Nanobody variants against an MmcQ-like protein

The target was an MmcQ-like protein from Bacteroidota.

Target sequence: MYIERLREYCLSLPHVLESFPFDETTLVFKVGGKIFALIGLEHSPGYICLKCDPDEAIRLREHYSAVEAAYHMNKTHWNGITLGRDMPLEEVKRWVKHSYDLVYSRLSKQARQALIDNTTTQ

Starting nanobody sequence: EVQLVESGGGLVQPGGSLTLSCAASGFTVSDTPNAWYRQAPGKKRELVAGVRPDGRTNYMDSVKGRFTISRDNAKNSVYLQMNSLRAEDTAVYYCAALVSGEDIEIYWGQGTLVTVSS

The predicted pose of the binder on its target:
């Protein structure tokens, strides 16, 4: 339930592509060839890794039991969020958008122009 | 600088064996998901085998029982042991890793050719 809604939200963002690049249970979302969200489908009740402003990432970890430094990821820039705990789904979506925006803002001019031209090379 | 360099490809007879190696630099292989992909002429690149940081592995159905993915953390390397090779295993094999810096990216090696032919 939560995972299906989050998947739909990720795909609703501009130019998003999904894939399973390493196994059948890690769902990856990209914009401009860069990852902004990963969902671990085998986690119960669900687990999503998102890029976050470093100061906000620390604040979220202190405020929510659901939020931790992302497992095996850059701990400064990436949070892991356990779904179905103390962060409501609508707030998780806001942090998805935050991650998307951070990743989009770091795309090269060439990558952004390719998206504007509506050219996809996945 | 992240780099992946494959080696070990070559010409081998049906039923033979090869070991592919992927030497990694710029990151630690045990911290990341790693995979072997292959691409045969005229086909899409396909996931052959993966290994997670926790050591769990996965394989495509057609290679299960014949191929084994492994790591040597001391050498910072990933391997693909290929046994009982068949003509349909002929492809360019690529090493891939999901590496997290400020951005998370999938890095690819340049590929190593495996030809299975009598």
């Amino acid at each position: 339930m939560y995972i299906e809604r989050l998947r739909e939200y990720c795909l609703s963002l501009p130019h998003v592509l999904e894939s399973f690049p390493f196994d059948e249970t890690t769902l990856v979302f990209k914009v401009g060839g860069k990852i902004f969200a990963l969902i671990g489908l085998e986690h119960s009740p669900g687990y999503i890794c998102l890029k976050c402003d470093p100061d906000e990432a620390i604040r979220l970890r202190e405020h929510y039991s659901a939020v931790e430094a992302a497992y095996h990821m850059n701990k400064t820039h990436w949070n892991g969020i356990t779904l179905g705990r103390d962060m409501p789904l609508e707030e998780v979506k806001r942090w998805v958008k935050h991650s998307y925006d951070l990743v989009y803002s770091r795309l090269s001019k060439q990558a952004r122009q390719a998206l504007i031209d509506n050219t996809t090379t996945q | 600088e992240v780099q992946l360099v494959e080696s070990g490809g070559g010409l081998v007879q049906p039923g033979g064996s090869l070991t592919l190696s992927c030497a990694a630099s710029g990151f630690t292989v045990s911290d990341t998901p790693n995979a072997w992909y292959r691409q045969a002429p005229g086909k899409k690149r396909e996931l052959v085998a993966g290994v997670r940081p926790d050591g769990r592995t996965n394989y495509m159905d057609s290679v299960k029982g014949r191929f084994t993915i492994s790591r040597d953390n001391a050498k910072n390397s990933v391997y693909l042991q290929m046994n009982s090779l068949r003509a349909e295993d002929t492809a360019v094999y690529y090493c891939a890793a999901l590496v997290s810096g400020e951005d998370i990216e999938i890095y690819w090696g340049q590929g190593t050719l495996v030809t299975v032919s009598s």

All structures and outcomes here were predicted by computation, and none came from an assay.

1. The starting nanobody, numbered sequentially along its chain, was the first template. This variant put valine in place of its Pro33, a CDR1 residue that lay against the target's Phe22. The model said the replacement weakened the interface. Valine still met Phe22 but found no new partner, while the binder's Ala96 and Leu98 lost contact with target Phe22 and Ile35, respectively. Valine may have disturbed the local fit without adding anything in return.

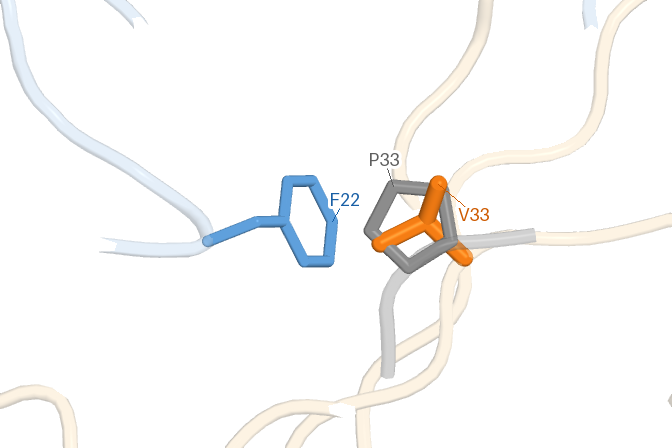
Valine (orange) in place of binder Pro33 (gray), with the target's Phe22 in blue. These views use one predicted model apiece and draw its polar contacts as dashes; the discussion ignores those that don't recur across predictions.

2. Asparagine went in place of Glu102 in CDR3. The glutamate had formed salt bridges with target Lys51 and Arg106, rested against both and His77, and made a backbone hydrogen bond to Trp78. In the prediction, this rendered the binder less sticky. Asparagine kept only the backbone bond, and binder Ala96, Leu98 and Asp103 also lost packing. A shorter, neutral side chain probably could not engage this positively charged patch.

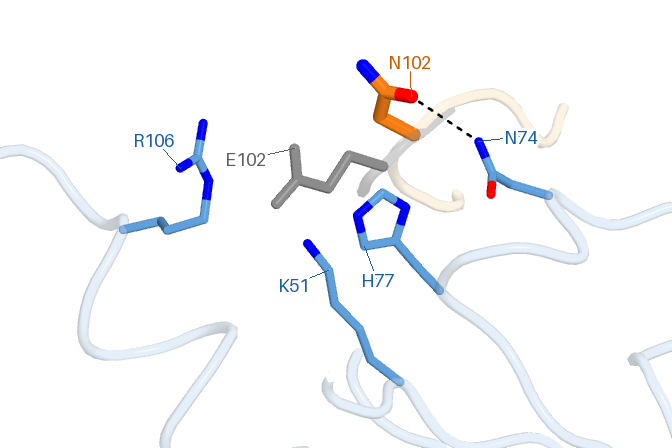
Asparagine in place of Glu102, with target Lys51, Asn74, His77 and Arg106.

3. Threonine was tried in place of Ala35, a CDR1 residue touching target Phe22. Put simply, the binder was predicted to stick less tightly. Threonine still touched Phe22, but binder Ala96 parted from that ring and Leu98 from target Ile35. The branched, polar side chain may have fitted less well than alanine's methyl group.

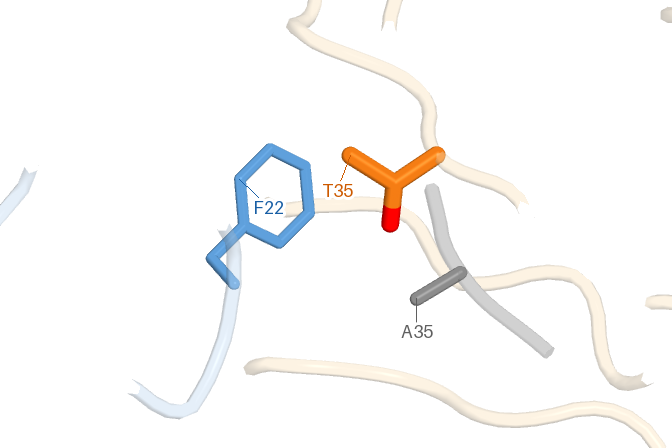
Threonine in place of Ala35, with target Phe22.

4. This variant had tyrosine in place of Glu102, the charged partner of target Lys51 and Arg106. The modelled interface became weaker. Tyrosine lay against both residues and His77, with backbone hydrogen bonds to Lys51 and Trp78. However, both salt bridges disappeared, as did the one from binder Asp103 to Arg106. Packing apparently could not substitute for negative charge.

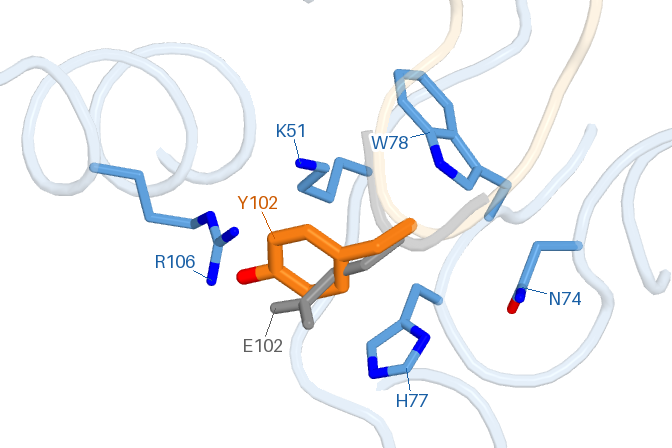
Tyrosine in place of Glu102, with target Lys51, His77, Trp78 and Arg106.

5. Leucine went in place of Ile104, a CDR3 residue nestled against target Ile35, Met73 and Trp78. The replacement rendered the binder stickier in the model, and this variant became the template. Leucine kept the same partners. Elsewhere, binder Glu102 gained a backbone hydrogen bond to target Lys51, while Leu98 and Asp103 lost some packing. Branching farther from the backbone may have suited this hydrophobic patch better.

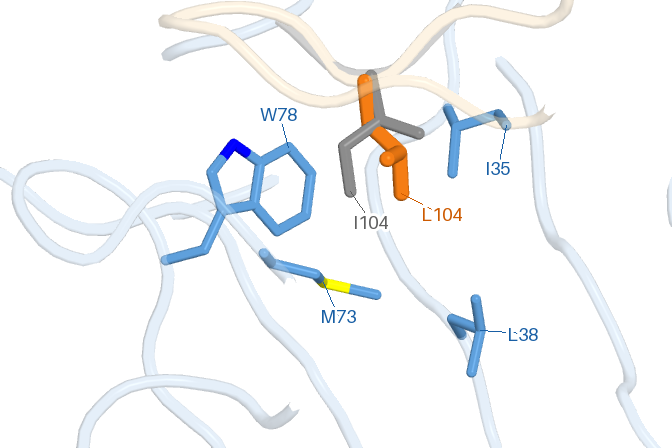
Leucine in place of Ile104, with target Ile35, Leu38, Met73 and Trp78.

6. Glycine was tried in place of Arg52 in CDR2, which had formed salt bridges with target Asp23 and Glu42 and a hydrogen bond with Thr25. In short, the binder was expected to hold less tightly than the template. Glycine made no lasting contact with the target, so the likely cost was the loss of this polar network, perhaps along with a looser backbone.

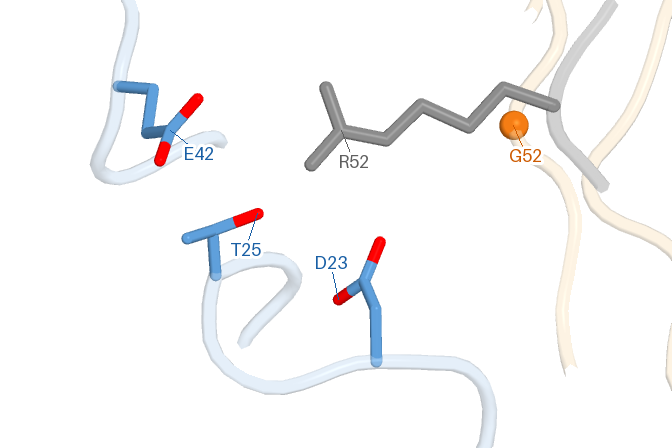
Glycine in place of Arg52, with target Asp23, Thr25 and Glu42.

7. Methionine went in place of Ala97, a CDR3 residue that only grazed target Phe22. The model said the interface was about as strong as before, and the template kept alanine. Methionine also made only glancing contact with Phe22, suggesting that its extra length offered the target little.

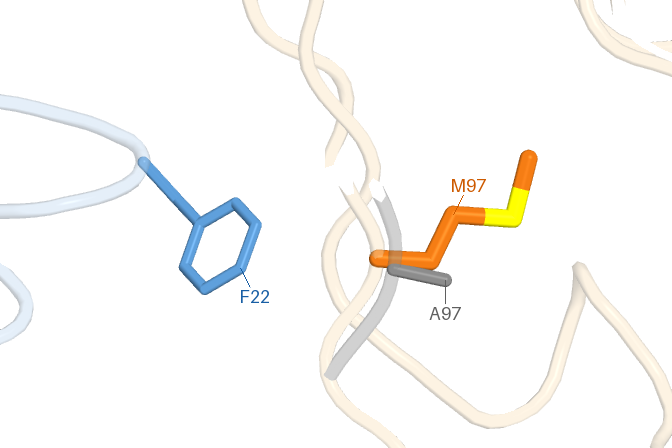
Methionine in place of Ala97, with target Phe22.

8. This variant had arginine in place of Gly101 in CDR3, which had brushed target Asn74 and Trp78. As computed, the replacement rendered the binder stickier, and it joined Leu104 in the template. Arginine was just as marginal a partner for those residues, and binder Glu102 lost its backbone hydrogen bond to target Lys51. The contacts did not explain the gain.

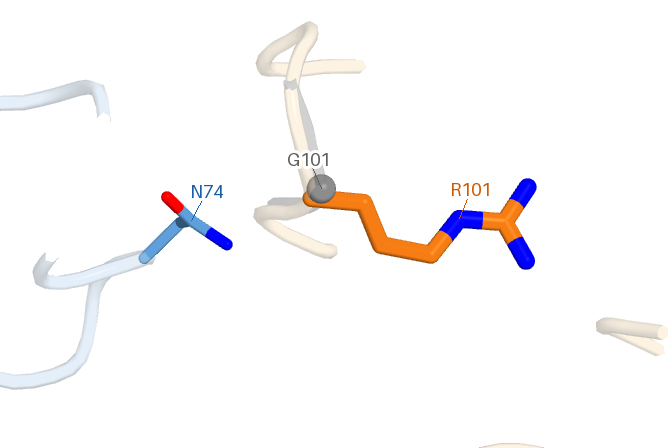
Arginine in place of Gly101, with target Asn74.

9. Tyrosine went in place of Asp103, a CDR3 residue salt-bridged to target Lys51 and Arg106. Put simply, the predicted grip loosened. Tyrosine leaned against both residues and hydrogen-bonded to Arg106. Binder Glu102 regained its backbone bond to Lys51 but lost packing against Arg106. As at position 102, the basic patch seemed to prefer a carboxylate to an aromatic ring.

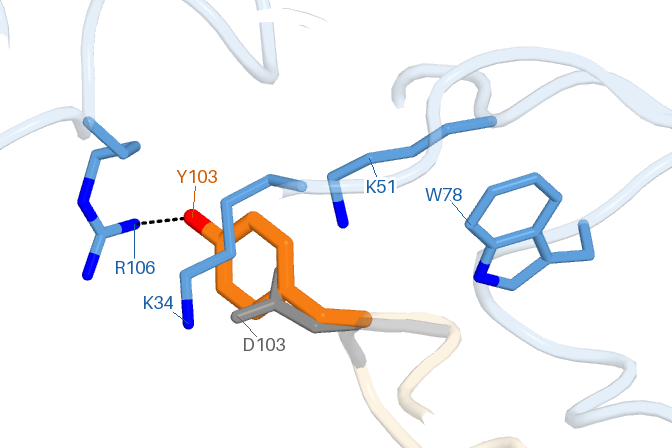
Tyrosine in place of Asp103, with target Lys34, Lys51, Trp78 and Arg106.

10. Phenylalanine was tried in place of Pro33, the CDR1 residue resting against target Phe22. According to the model, it strengthened the interface, and it was carried into the template. Phenylalanine kept the Phe22 contact and also reached target Thr26, although binder Ala96 lost touch with Phe22. The larger ring probably covered more of this target loop than proline or valine could.

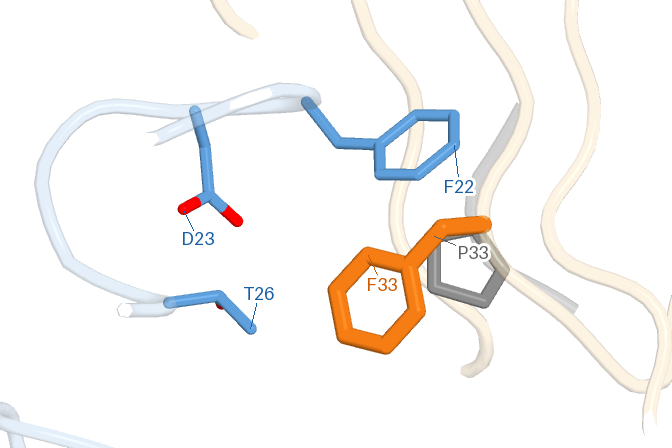
Phenylalanine in place of Pro33, with target Phe22, Asp23 and Thr26.

11. Leucine went in place of Ala35, whose methyl group met target Phe22. In the prediction, this rendered the binder far less sticky. Leucine still touched Phe22, but binder Phe33 lost target Thr26, and binder Asp31 lost a backbone hydrogen bond to target His72. The added bulk may have pushed CDR1 out of position.

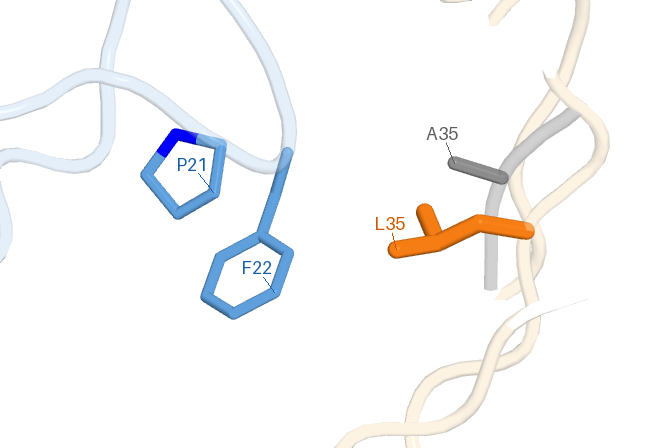
Leucine in place of Ala35, with target Pro21 and Phe22.

12. This variant had aspartate in place of Ala35, again beside target Phe22. In plain terms, the binder was predicted to stick far less tightly. The model could not place it reliably on the target, so no contacts could be read. One plausible cause was the cost of burying a charge against a nonpolar ring.

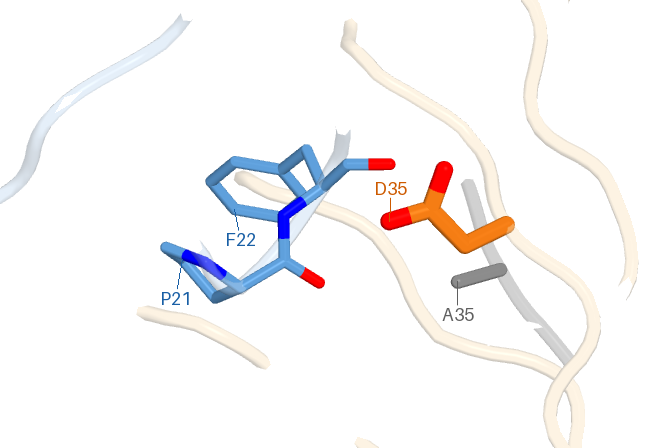
Aspartate in place of Ala35, with target Pro21 and Phe22.

13. Threonine went in place of Arg101, which had only skimmed target Asn74 and Trp78. The model left the strength of the interface about unchanged, and arginine stayed in the template. Threonine made a backbone hydrogen bond to Asn74. The earlier gain here therefore seemed not to require arginine's charge, and may have come from replacing a flexible glycine.

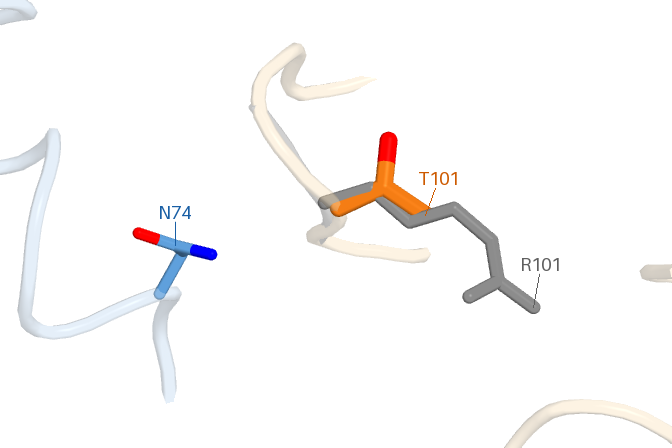
Threonine in place of Arg101, with target Asn74.

14. Lysine was tried in place of Arg56, a CDR2 residue salt-bridged to target Glu42. The modelled binder was about as sticky as before, so the template stood. Lysine found no steady partner, and binder Arg52 lost its salt bridge to target Asp23. Neither bridge appeared essential, perhaps because Arg52 still held Glu42 and Thr25.

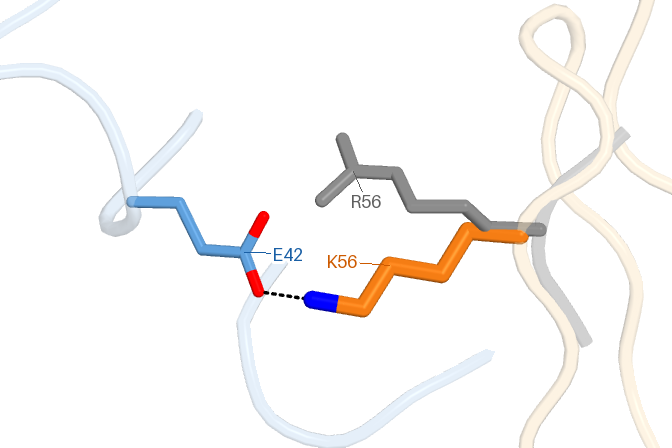
Lysine in place of Arg56, with target Glu42.

15. Serine went in place of Ala35, the CDR1 neighbour of target Phe22. Put simply, the binder was expected to stick less tightly. Serine kept the Phe22 contact, and binder Tyr37 gained packing against target Pro21, so the contacts alone did not account for the decline. Even a small hydroxyl group may have been unwelcome in this tight, nonpolar space.

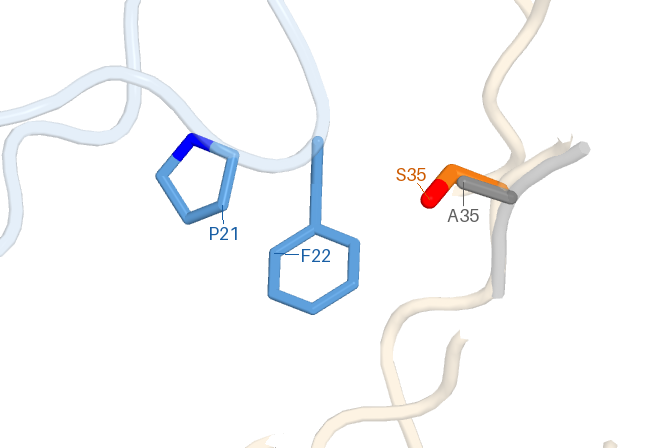
Serine in place of Ala35, with target Pro21 and Phe22.

16. This variant had asparagine in place of Arg56, which had paired with target Glu42. The model said the interface held about as well as before, and the template kept arginine. Asparagine had no persistent target contact, while binder Asp103 gained a salt bridge to target Lys34. As with lysine, the result suggested that the bridge from position 56 mattered little.

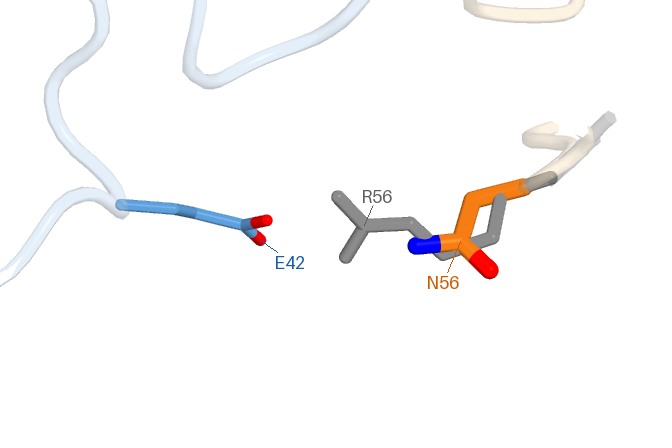
Asparagine in place of Arg56, with target Glu42.

The best design was variant 10, with phenylalanine in place of Pro33, arginine in place of Gly101 and leucine in place of Ile104. It was predicted to bind far better than the starting nanobody, and its interface was modelled with confidence.

Final sequence: EVQLVESGGGLVQPGGSLTLSCAASGFTVSDTFNAWYRQAPGKKRELVAGVRPDGRTNYMDSVKGRFTISRDNAKNSVYLQMNSLRAEDTAVYYCAALVSREDLEIYWGQGTLVTVSS

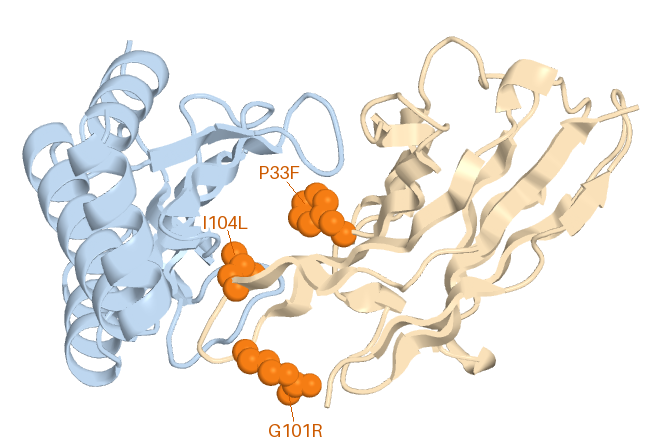
The final complex, with the target pale blue, the binder pale orange and the replaced side chains as orange spheres.

The predictions favored a close, nonpolar fit around the target's Phe22, with phenylalanine at binder position 33 and alanine at 35, alongside the untested Leu47, Leu98 and Ile106. They preferred leucine to isoleucine at 104, against target Ile35, Met73 and Trp78. They also favored acidic side chains at 102 and 103, facing target Lys51 and Arg106, and arginine at 52, facing target Asp23, Thr25 and Glu42. Binder position 56 tolerated lysine or asparagine, and at 101 arginine improved on glycine, with threonine doing about as well. The replacements to avoid, by these predictions, were valine at 33, glycine at 52, neutral residues at 102 or 103, and anything larger than alanine at 35, above all a bulky or charged side chain.